Design review of a minibinder against a YolD-like family protein

The target was a YolD-like family protein from a Planctomycetota bacterium.

Target sequence: MVRLADNDPDLTEQIQKLMQRLREARTQPNVQLAFRDGRRLVGAITFVERLGTGRLINVEEEFALDFNIYDLETVDFP

Starting binder: SSIKDKFKEIADVLKKTKGLEDKTDEEIKNIVKEVAKEKAGIDFDEDPSYFILVYTKKNGDIRILLKYVNYEDDDDDPDYAQVIYIRKPR

The two are predicted to dock like this:
């Protein structure tokens, strides 16, 4: 189960919004993930909501990256 | 069998399939759908849990992504994806 940030209601709301976006993104072929460290990457994703973890896979660039929901700033898709 | 085992079986068949280099991405996608139905009982057209992407590189190498989404998000069958790599015959 993804643990929400203790005593930080703004972060909790941000994580809840990201959770909803990731849930929707699981069916999308081209998901753009913006990471808190400044990276922006595109691909298809897997996401395990209970763990807050997933994998971004870009078949064209031969790239795969494991991520945690706390690594993310935004989740976008068409 | 598990989703991982099913995707591996599909991959094994596709790696032995001849003539894919002469096909469009859409034709390859249809072949993958047929193999999945025949060998693993997966119907990409009727089951919204399964997704497929096909990408053919400029050099003719083919990349196929198979993806499963567990909408119930339980521990038994988590989301899973596998990329199948098929090299152009020499």
């Amino acid at each position: 189960m993804v643990r929400l940030a203790d005593n930080d209601p703004d972060l909790t709301e941000q994580i809840q919004k990201l959770m909803q976006r990731l849930r929707e993104a699981r069916t999308q072929p081209n998901v753009q993930l913006a990471f808190r460290d400044g990276r922006r990457l595109v691909g298809a994703i897997t996401f395990v909501e209970r763990l807050g973890t997933g994998r971004l896979i870009n078949v064209e660039e031969e790239f795969a990256l494991d991520f945690n929901i706390y690594d993310l700033e935004t989740v976008d898709f068409p | 069998s598990s989703i991982k085992d099913k995707f591996k079986e599909i991959a094994d068949v596709l790696k032995k399939t001849k003539g894919l280099e002469d096909k469009t991405d859409e034709e390859i996608k249809n072949i993958v759908k047929e193999v999945a139905k025949e060998k693993a009982g997966i119907d990409f057209d009727e089951d919204p849990s399964y997704f497929i992407l096909v990408y053919t590189k400029k050099n003719g190498d083919i990349r196929i992504l198979l993806k499963y989404v567990n909408y119930e998000d339980d521990d038994d069958d988590p989301d899973y994806a596998q990329v199948i790599y098929i090299r152009k015959p020499r």

All structures and binding changes here were computed from modelled interfaces, and none was measured.

1. Y55W/R63Y: predicted to be a much worse binder than the starting design, the initial reference. Binder Tyr55, on strand 1, had rested against target Glu60, while Arg63, on strand 2, had formed a salt bridge with target Glu62. The variant could not be placed reliably, perhaps because it added bulk and removed a positive charge beside this acidic loop.

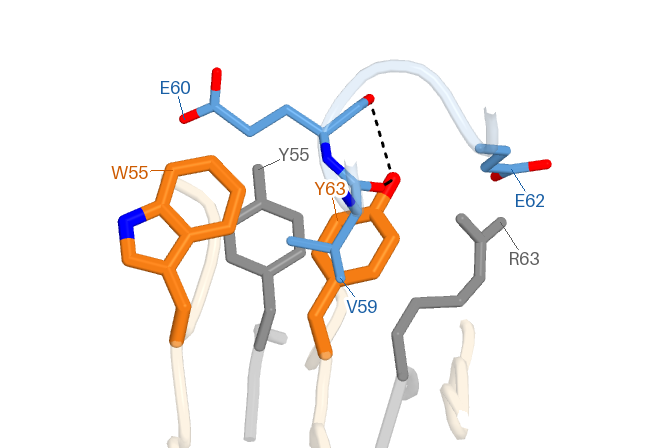
Y55W/R63Y near target Val59, Glu60 and Glu62, with old side chains in gray, new ones in orange and target residues in blue. The close-ups each come from a single predicted structure, whose polar contacts are dashed; only those that persist from model to model count as bonds in the text.

2. What D73E/D75E did to predicted binding was weaken it. In a binder loop, Asp73 had hydrogen-bonded to the backbone of target Glu49 and Arg50. The longer Glu73 lost those bonds but remained near Glu49's like charge, which may explain the decline. Binder position 75 kept its salt bridge to target Arg50.

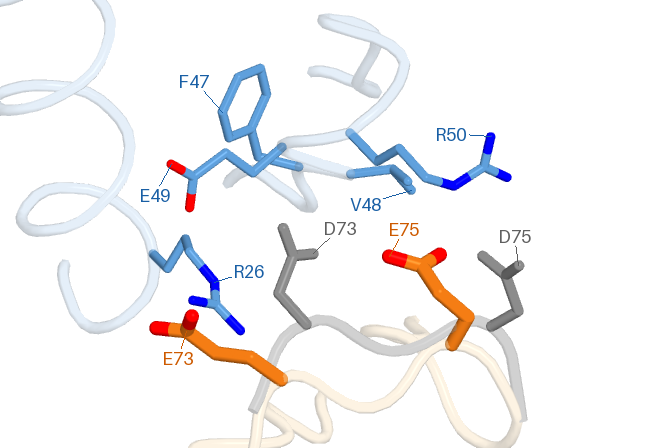
D73E/D75E beside target Arg26, Glu49 and Arg50.

3. Compared with the reference, the binder carrying L53Q/Y55A/D75P showed a gain in predicted affinity, and it became the new reference. On strand 1, Gln53 replaced leucine's packing on target Pro29 with a hydrogen bond to its backbone. The small Ala55 touched target Val59 as well as Glu60, suggesting a closer fit. Loop residue Pro75 leaned on target Arg50, giving up the salt bridge. The three contributions could not be separated.

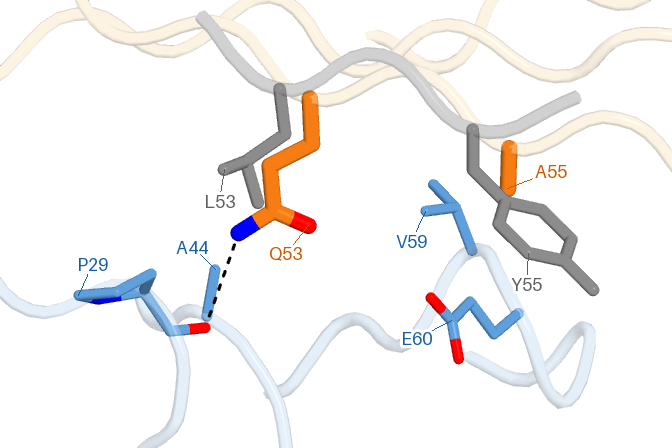
L53Q/Y55A with target Pro29, Val59 and Glu60.

4. F51L/N70D/V83T in the binder: likely far poorer than the reference. Leu51 on strand 1 still met target Thr27, and loop residue Asp70 kept the backbone hydrogen bond to target Arg26. On strand 3, valine had packed against target Val59, but the more polar Thr83 only grazed it. Binder Ala55 and Lys67 also lost packing, and weaker nonpolar contact may have outweighed a new salt bridge from binder Arg87 to target Glu62.

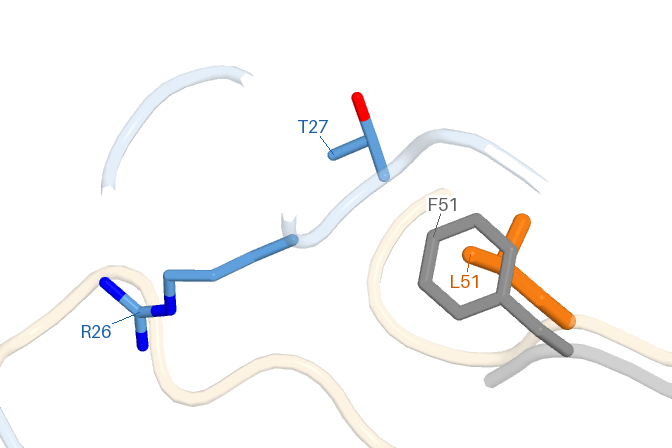
F51L next to target Arg26 and Thr27.

5. L65R/K67E had a severe predicted consequence for complex formation: a large loss, with no dependable binding arrangement. Both positions lay on strand 2, where Leu65 had packed against target Ile57. Lys67 had lain along target Thr46 and hydrogen-bonded to the backbone of target Arg26 and Ile45. Arginine plausibly suited the hydrophobic spot poorly, and glutamate cannot donate hydrogen bonds to backbone carbonyls.

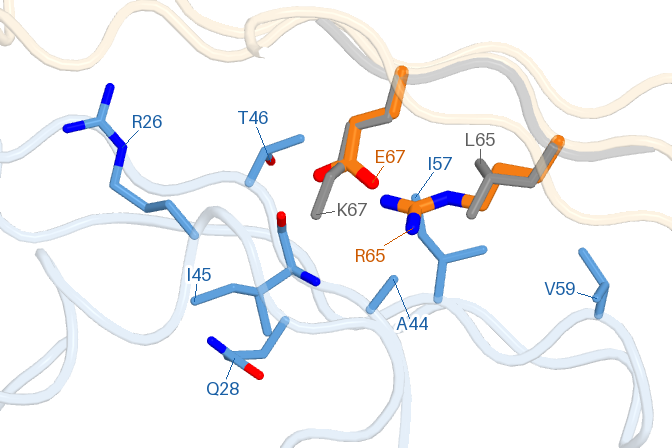
L65R/K67E laid onto the earlier design's pose, near target Arg26, Ile45, Thr46 and Ile57.

6. K57R/K67Y: a much worse binder in the model, with no trustworthy pose. Lys57, on strand 1, had hydrogen-bonded to the backbone of target Glu60 and rested on Glu62. Arginine preserved that charge, whereas a rigid tyrosine at binder position 67 could hardly reproduce lysine's two backbone bonds. That made K67Y the likelier, though unproven, cause.

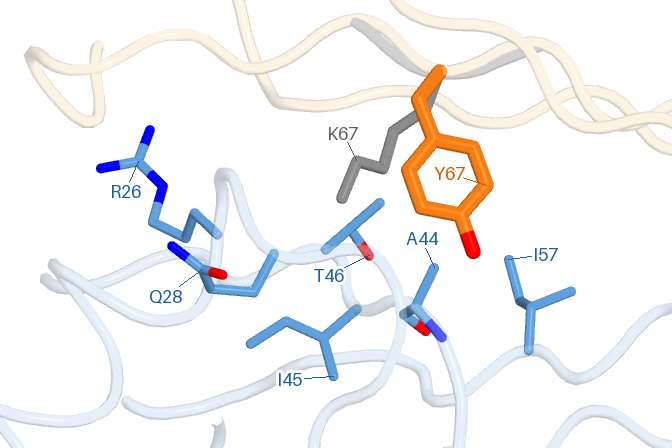
K67Y laid onto the earlier design's pose, among target Arg26, Ile45 and Thr46.

7. What D73E/P75R/P78Y did to computed binding was leave it about as it was, and the reference was kept. In this binder loop, Asp73 had by now only sat near the like charge of target Glu49, Pro75 had touched target Arg50, and Pro78 had brushed target Val48. None of the replacements held a steady contact, suggesting that these positions contributed little on balance.

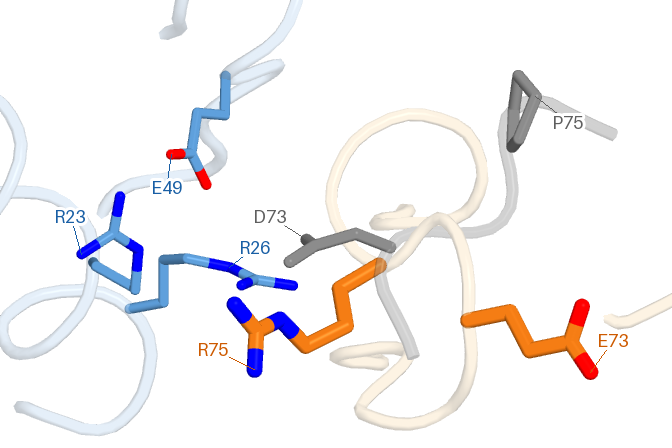
D73E/P75R near target Arg23, Arg26 and Glu49, with the old binder laid onto the new pose.

8. Against the reference, the E9I/Q53L/D77E variant showed a large loss of predicted affinity. Binder positions 9, in helix 1, and 77, in a loop, had no stable target contact before or after. Restoring Leu53 exchanged the hydrogen bond to target Pro29 for packing, and binder Ala55 lost touch with target Val59. This pointed to glutamine's value, although the other mutations might have acted through the fold.

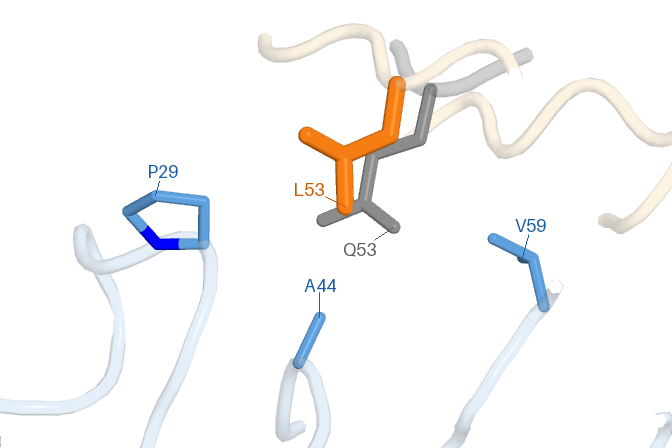
Q53L with target Pro29, Ala44 and Val59.

9. L65N/Y80W/V83E in the binder: expected to bind far more poorly than the reference. No convincing complex emerged. Binder Leu65 and Val83 had covered target Ile57 and Val59, so an amide and a carboxylate probably matched that hydrophobic patch badly. Tyr80, on strand 3, had made only glancing contact with target Thr46.

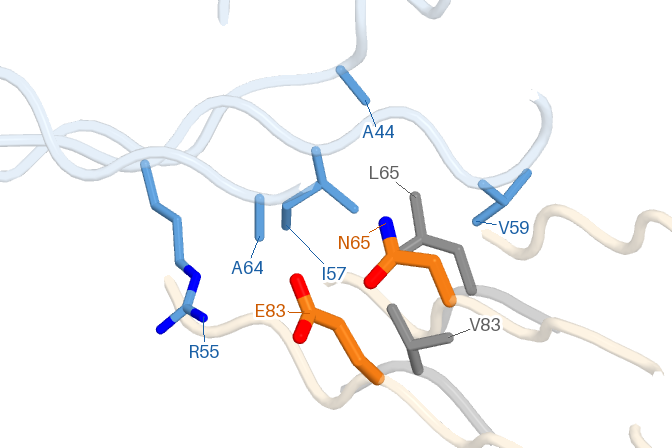
L65N/V83E facing target Ile57 and Val59.

10. N70D/Y85A brought a predicted gain in complex formation and was carried forward. Binder Asp70 kept the backbone hydrogen bond to target Arg26, and its negative charge may have suited that basic neighbor. Position 85, on strand 3, held no steady contact as either residue, while binder Pro75 came away from target Arg50. The contacts did not explain the gain, but it suggested that N70D had not driven the loss in variant 4.

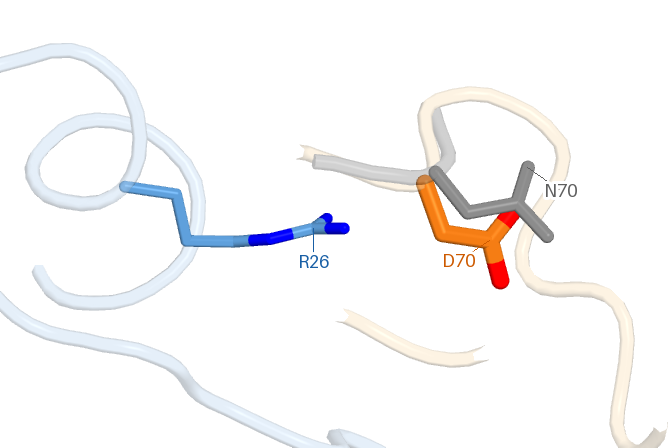
N70D beside target Arg26.

11. D25E/Y71F/Q82L: a better predicted binder, adopted as the reference. Loop residue Phe71 packed on target Thr27 as tyrosine had, so the hydroxyl seemed dispensable. Leu82, on strand 3, stayed clear of the target like the glutamine before it. Glu25, in helix 2, came near the like charge of target Glu60, while binder Asp73 was relieved of a similar pairing with target Glu49. No single contact accounted for the improvement.

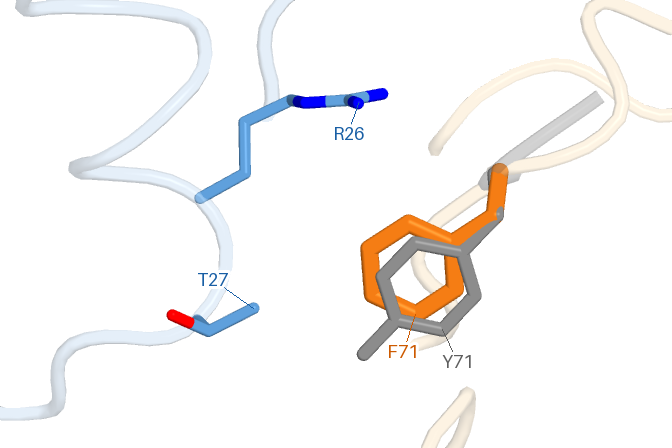
Y71F against target Arg26 and Thr27.

12. What F51L/K67A did to modelled binding was weaken it sharply, leaving no reliable pose. The binder lost the Phe51 ring that had lain on target Thr27, and alanine could not replace Lys67's hydrogen bonds to target Arg26 and Ile45. F51L had still allowed a pose in variant 4, so losing the lysine probably added to the damage.

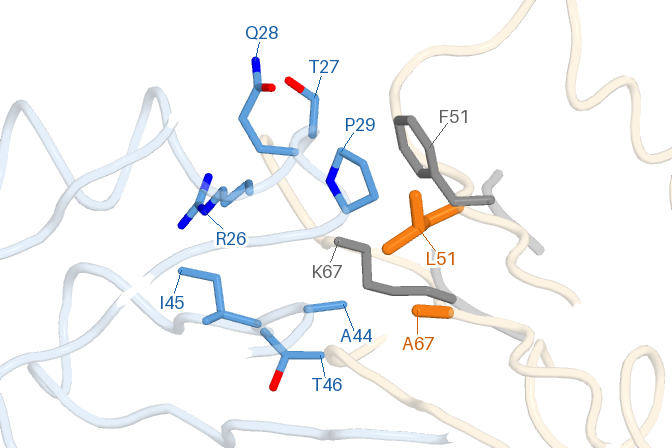
F51L/K67A near target Arg26, Thr27, Ile45 and Thr46.

13. Relative to the reference, the binder carrying F51A/Q53N showed a large drop in computed affinity. Both strand 1 side chains were shortened. Ala51 no longer reached target Thr27, and Asn53 lost the hydrogen bond to target Pro29, merely skimming target Val59. Asparagine offered the same amide as glutamine, so reach appeared to matter.

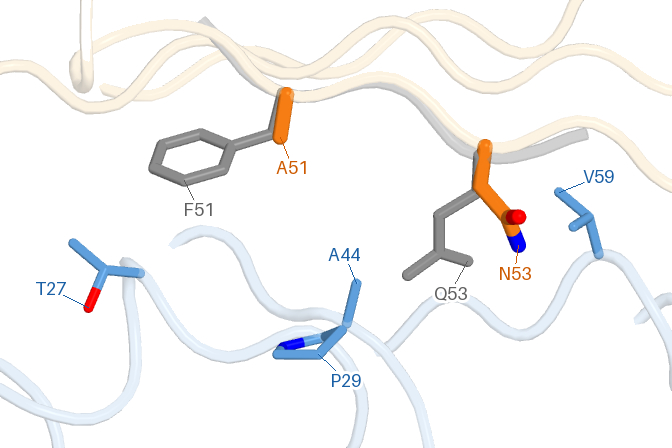
F51A/Q53N with target Thr27, Pro29 and Val59.

14. L65A/K67R/D74E in the binder: likely a far weaker partner than the reference, with no credible placement. Ala65 was presumably too short to cover target Ile57. Arg67 kept the positive charge, but its broad, flat tip may not have fitted lysine's site between target Arg26 and Ile45. Loop residue Asp74 had hardly touched target Arg50.

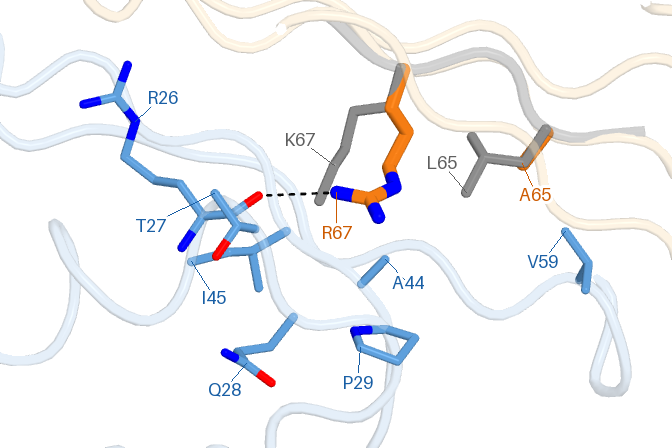
L65A/K67R near target Arg26, Ile45 and Val59.

15. A55P/L65I caused a large predicted loss in complex formation. Binder Pro55 kept contact with target Val59 but not Glu60, and Ile65 shifted from target Ile57 to Val59. Binder Lys57 lost its salt bridge to target Glu62, and new loop contacts with target Arg50 did not compensate. Proline, lacking a backbone NH, may have distorted strand 1, and isoleucine's different branching may have altered the fit.

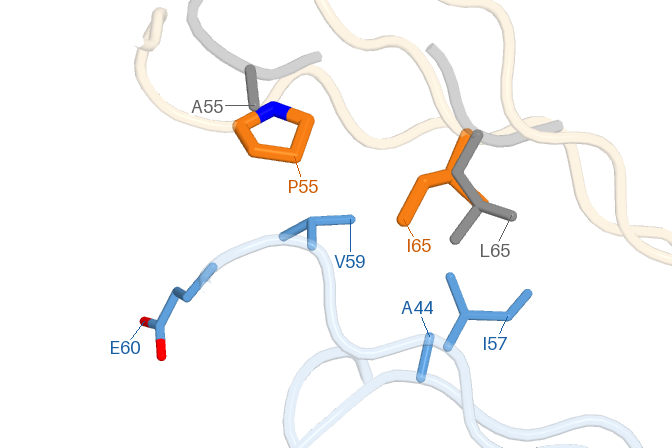
A55P/L65I beside target Ile57, Val59 and Glu60.

16. F51W/V69D/D73Q: a much worse binder by prediction, with no well-defined complex. In the binder loop, Val69 had packed against target Arg26, and Asp73 had by now formed a salt bridge with target Arg50. The variant removed that nonpolar surface and that charge, while the larger Trp51 may have crowded target Thr27.

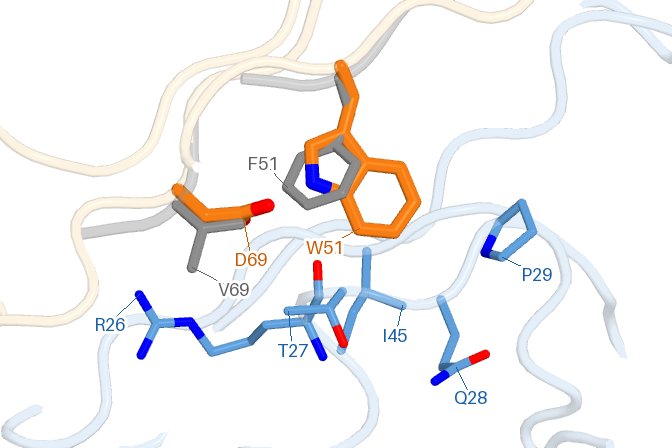
F51W/V69D near target Arg26, Thr27 and Pro29.

17. What L65Y/F71I did to expected binding was weaken it greatly, and the variant could not be positioned with confidence. Binder Tyr65 may have been too bulky for leucine's place on target Ile57, while Ile71 removed the aromatic ring from target Thr27. Either could have been responsible.

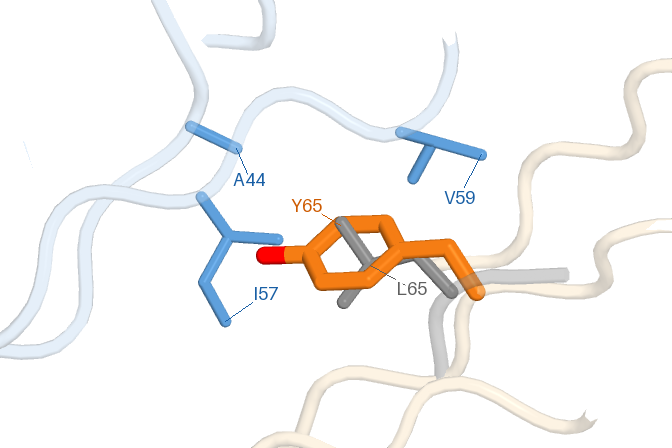
L65Y with target Ala44, Ile57 and Val59.

18. Compared with the reference, the K57A/F71Y/D74V variant showed a loss of predicted affinity. Binder Ala57 still touched target Glu62 but lost both the salt bridge and the hydrogen bond to the target Glu60 backbone. Binder Lys58 and Asn59 made new polar contacts with target Glu61 and Glu62, perhaps cushioning the loss. Binder Tyr71 stayed on target Thr27, and Val74 lost aspartate's faint contact with target Arg50.

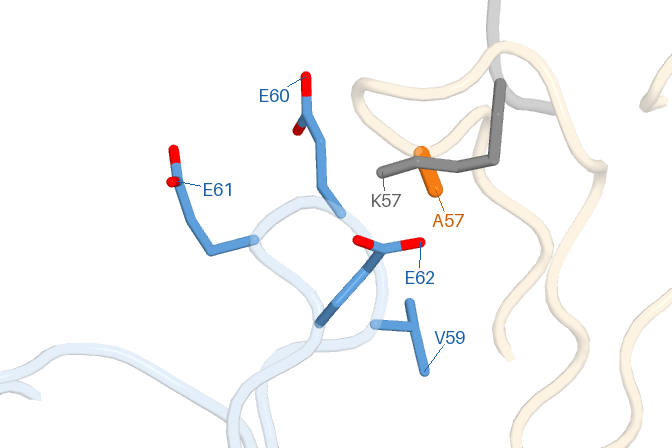
K57A next to target Glu60, Glu61 and Glu62.

The best design was variant 11, which carried D25E/L53Q/Y55A/N70D/Y71F/D75P/Q82L/Y85A. It had a confidently modelled interface and was predicted to bind far better than the starting design.

Final binder: SSIKDKFKEIADVLKKTKGLEDKTEEEIKNIVKEVAKEKAGIDFDEDPSYFIQVATKKNGDIRILLKYVDFEDDPDDPDYALVIAIRKPR

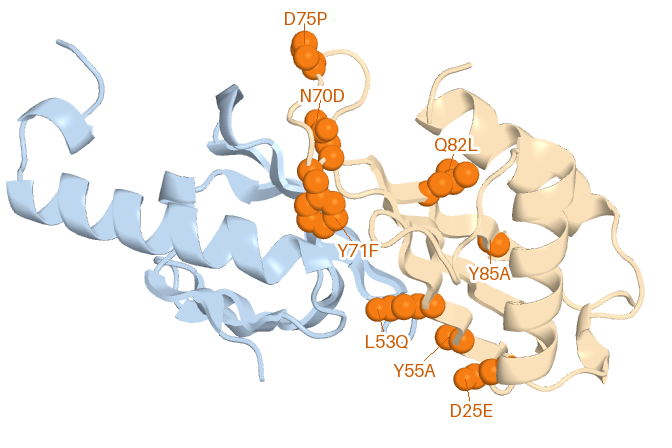
The final complex, with the target in pale blue, the binder in pale orange and side chains that differ from the start as orange spheres.

Because mutations always came in groups, the preferences at single positions remained inferences. The predictions favored binder Lys67 bonding to the backbone of target Arg26 and Ile45, and binder Leu65 and Val83 covering target Ile57 and Val59. Every variant that replaced one of these three fared much worse. Around target Thr27 and Arg26, they favored aromatic Phe51 and Phe71, nonpolar Val69, and acidic Asp70 and Asp79 on the binder. Asp79 was never varied, but it formed a salt bridge with target Arg26 and a hydrogen bond to the target Phe47 backbone.

Target Pro29 was best served by the long amide of binder Gln53, and the target's acidic Glu60–Glu62 loop by a small Ala55 with basic Lys57 and Arg63. Binder positions 73, 75 and 78 appeared more tolerant. The predictions argued against polar or charged residues on the hydrophobic patch, resizing positions 51 or 65, proline or tryptophan at 55, and removing the positive charges that faced target Glu62.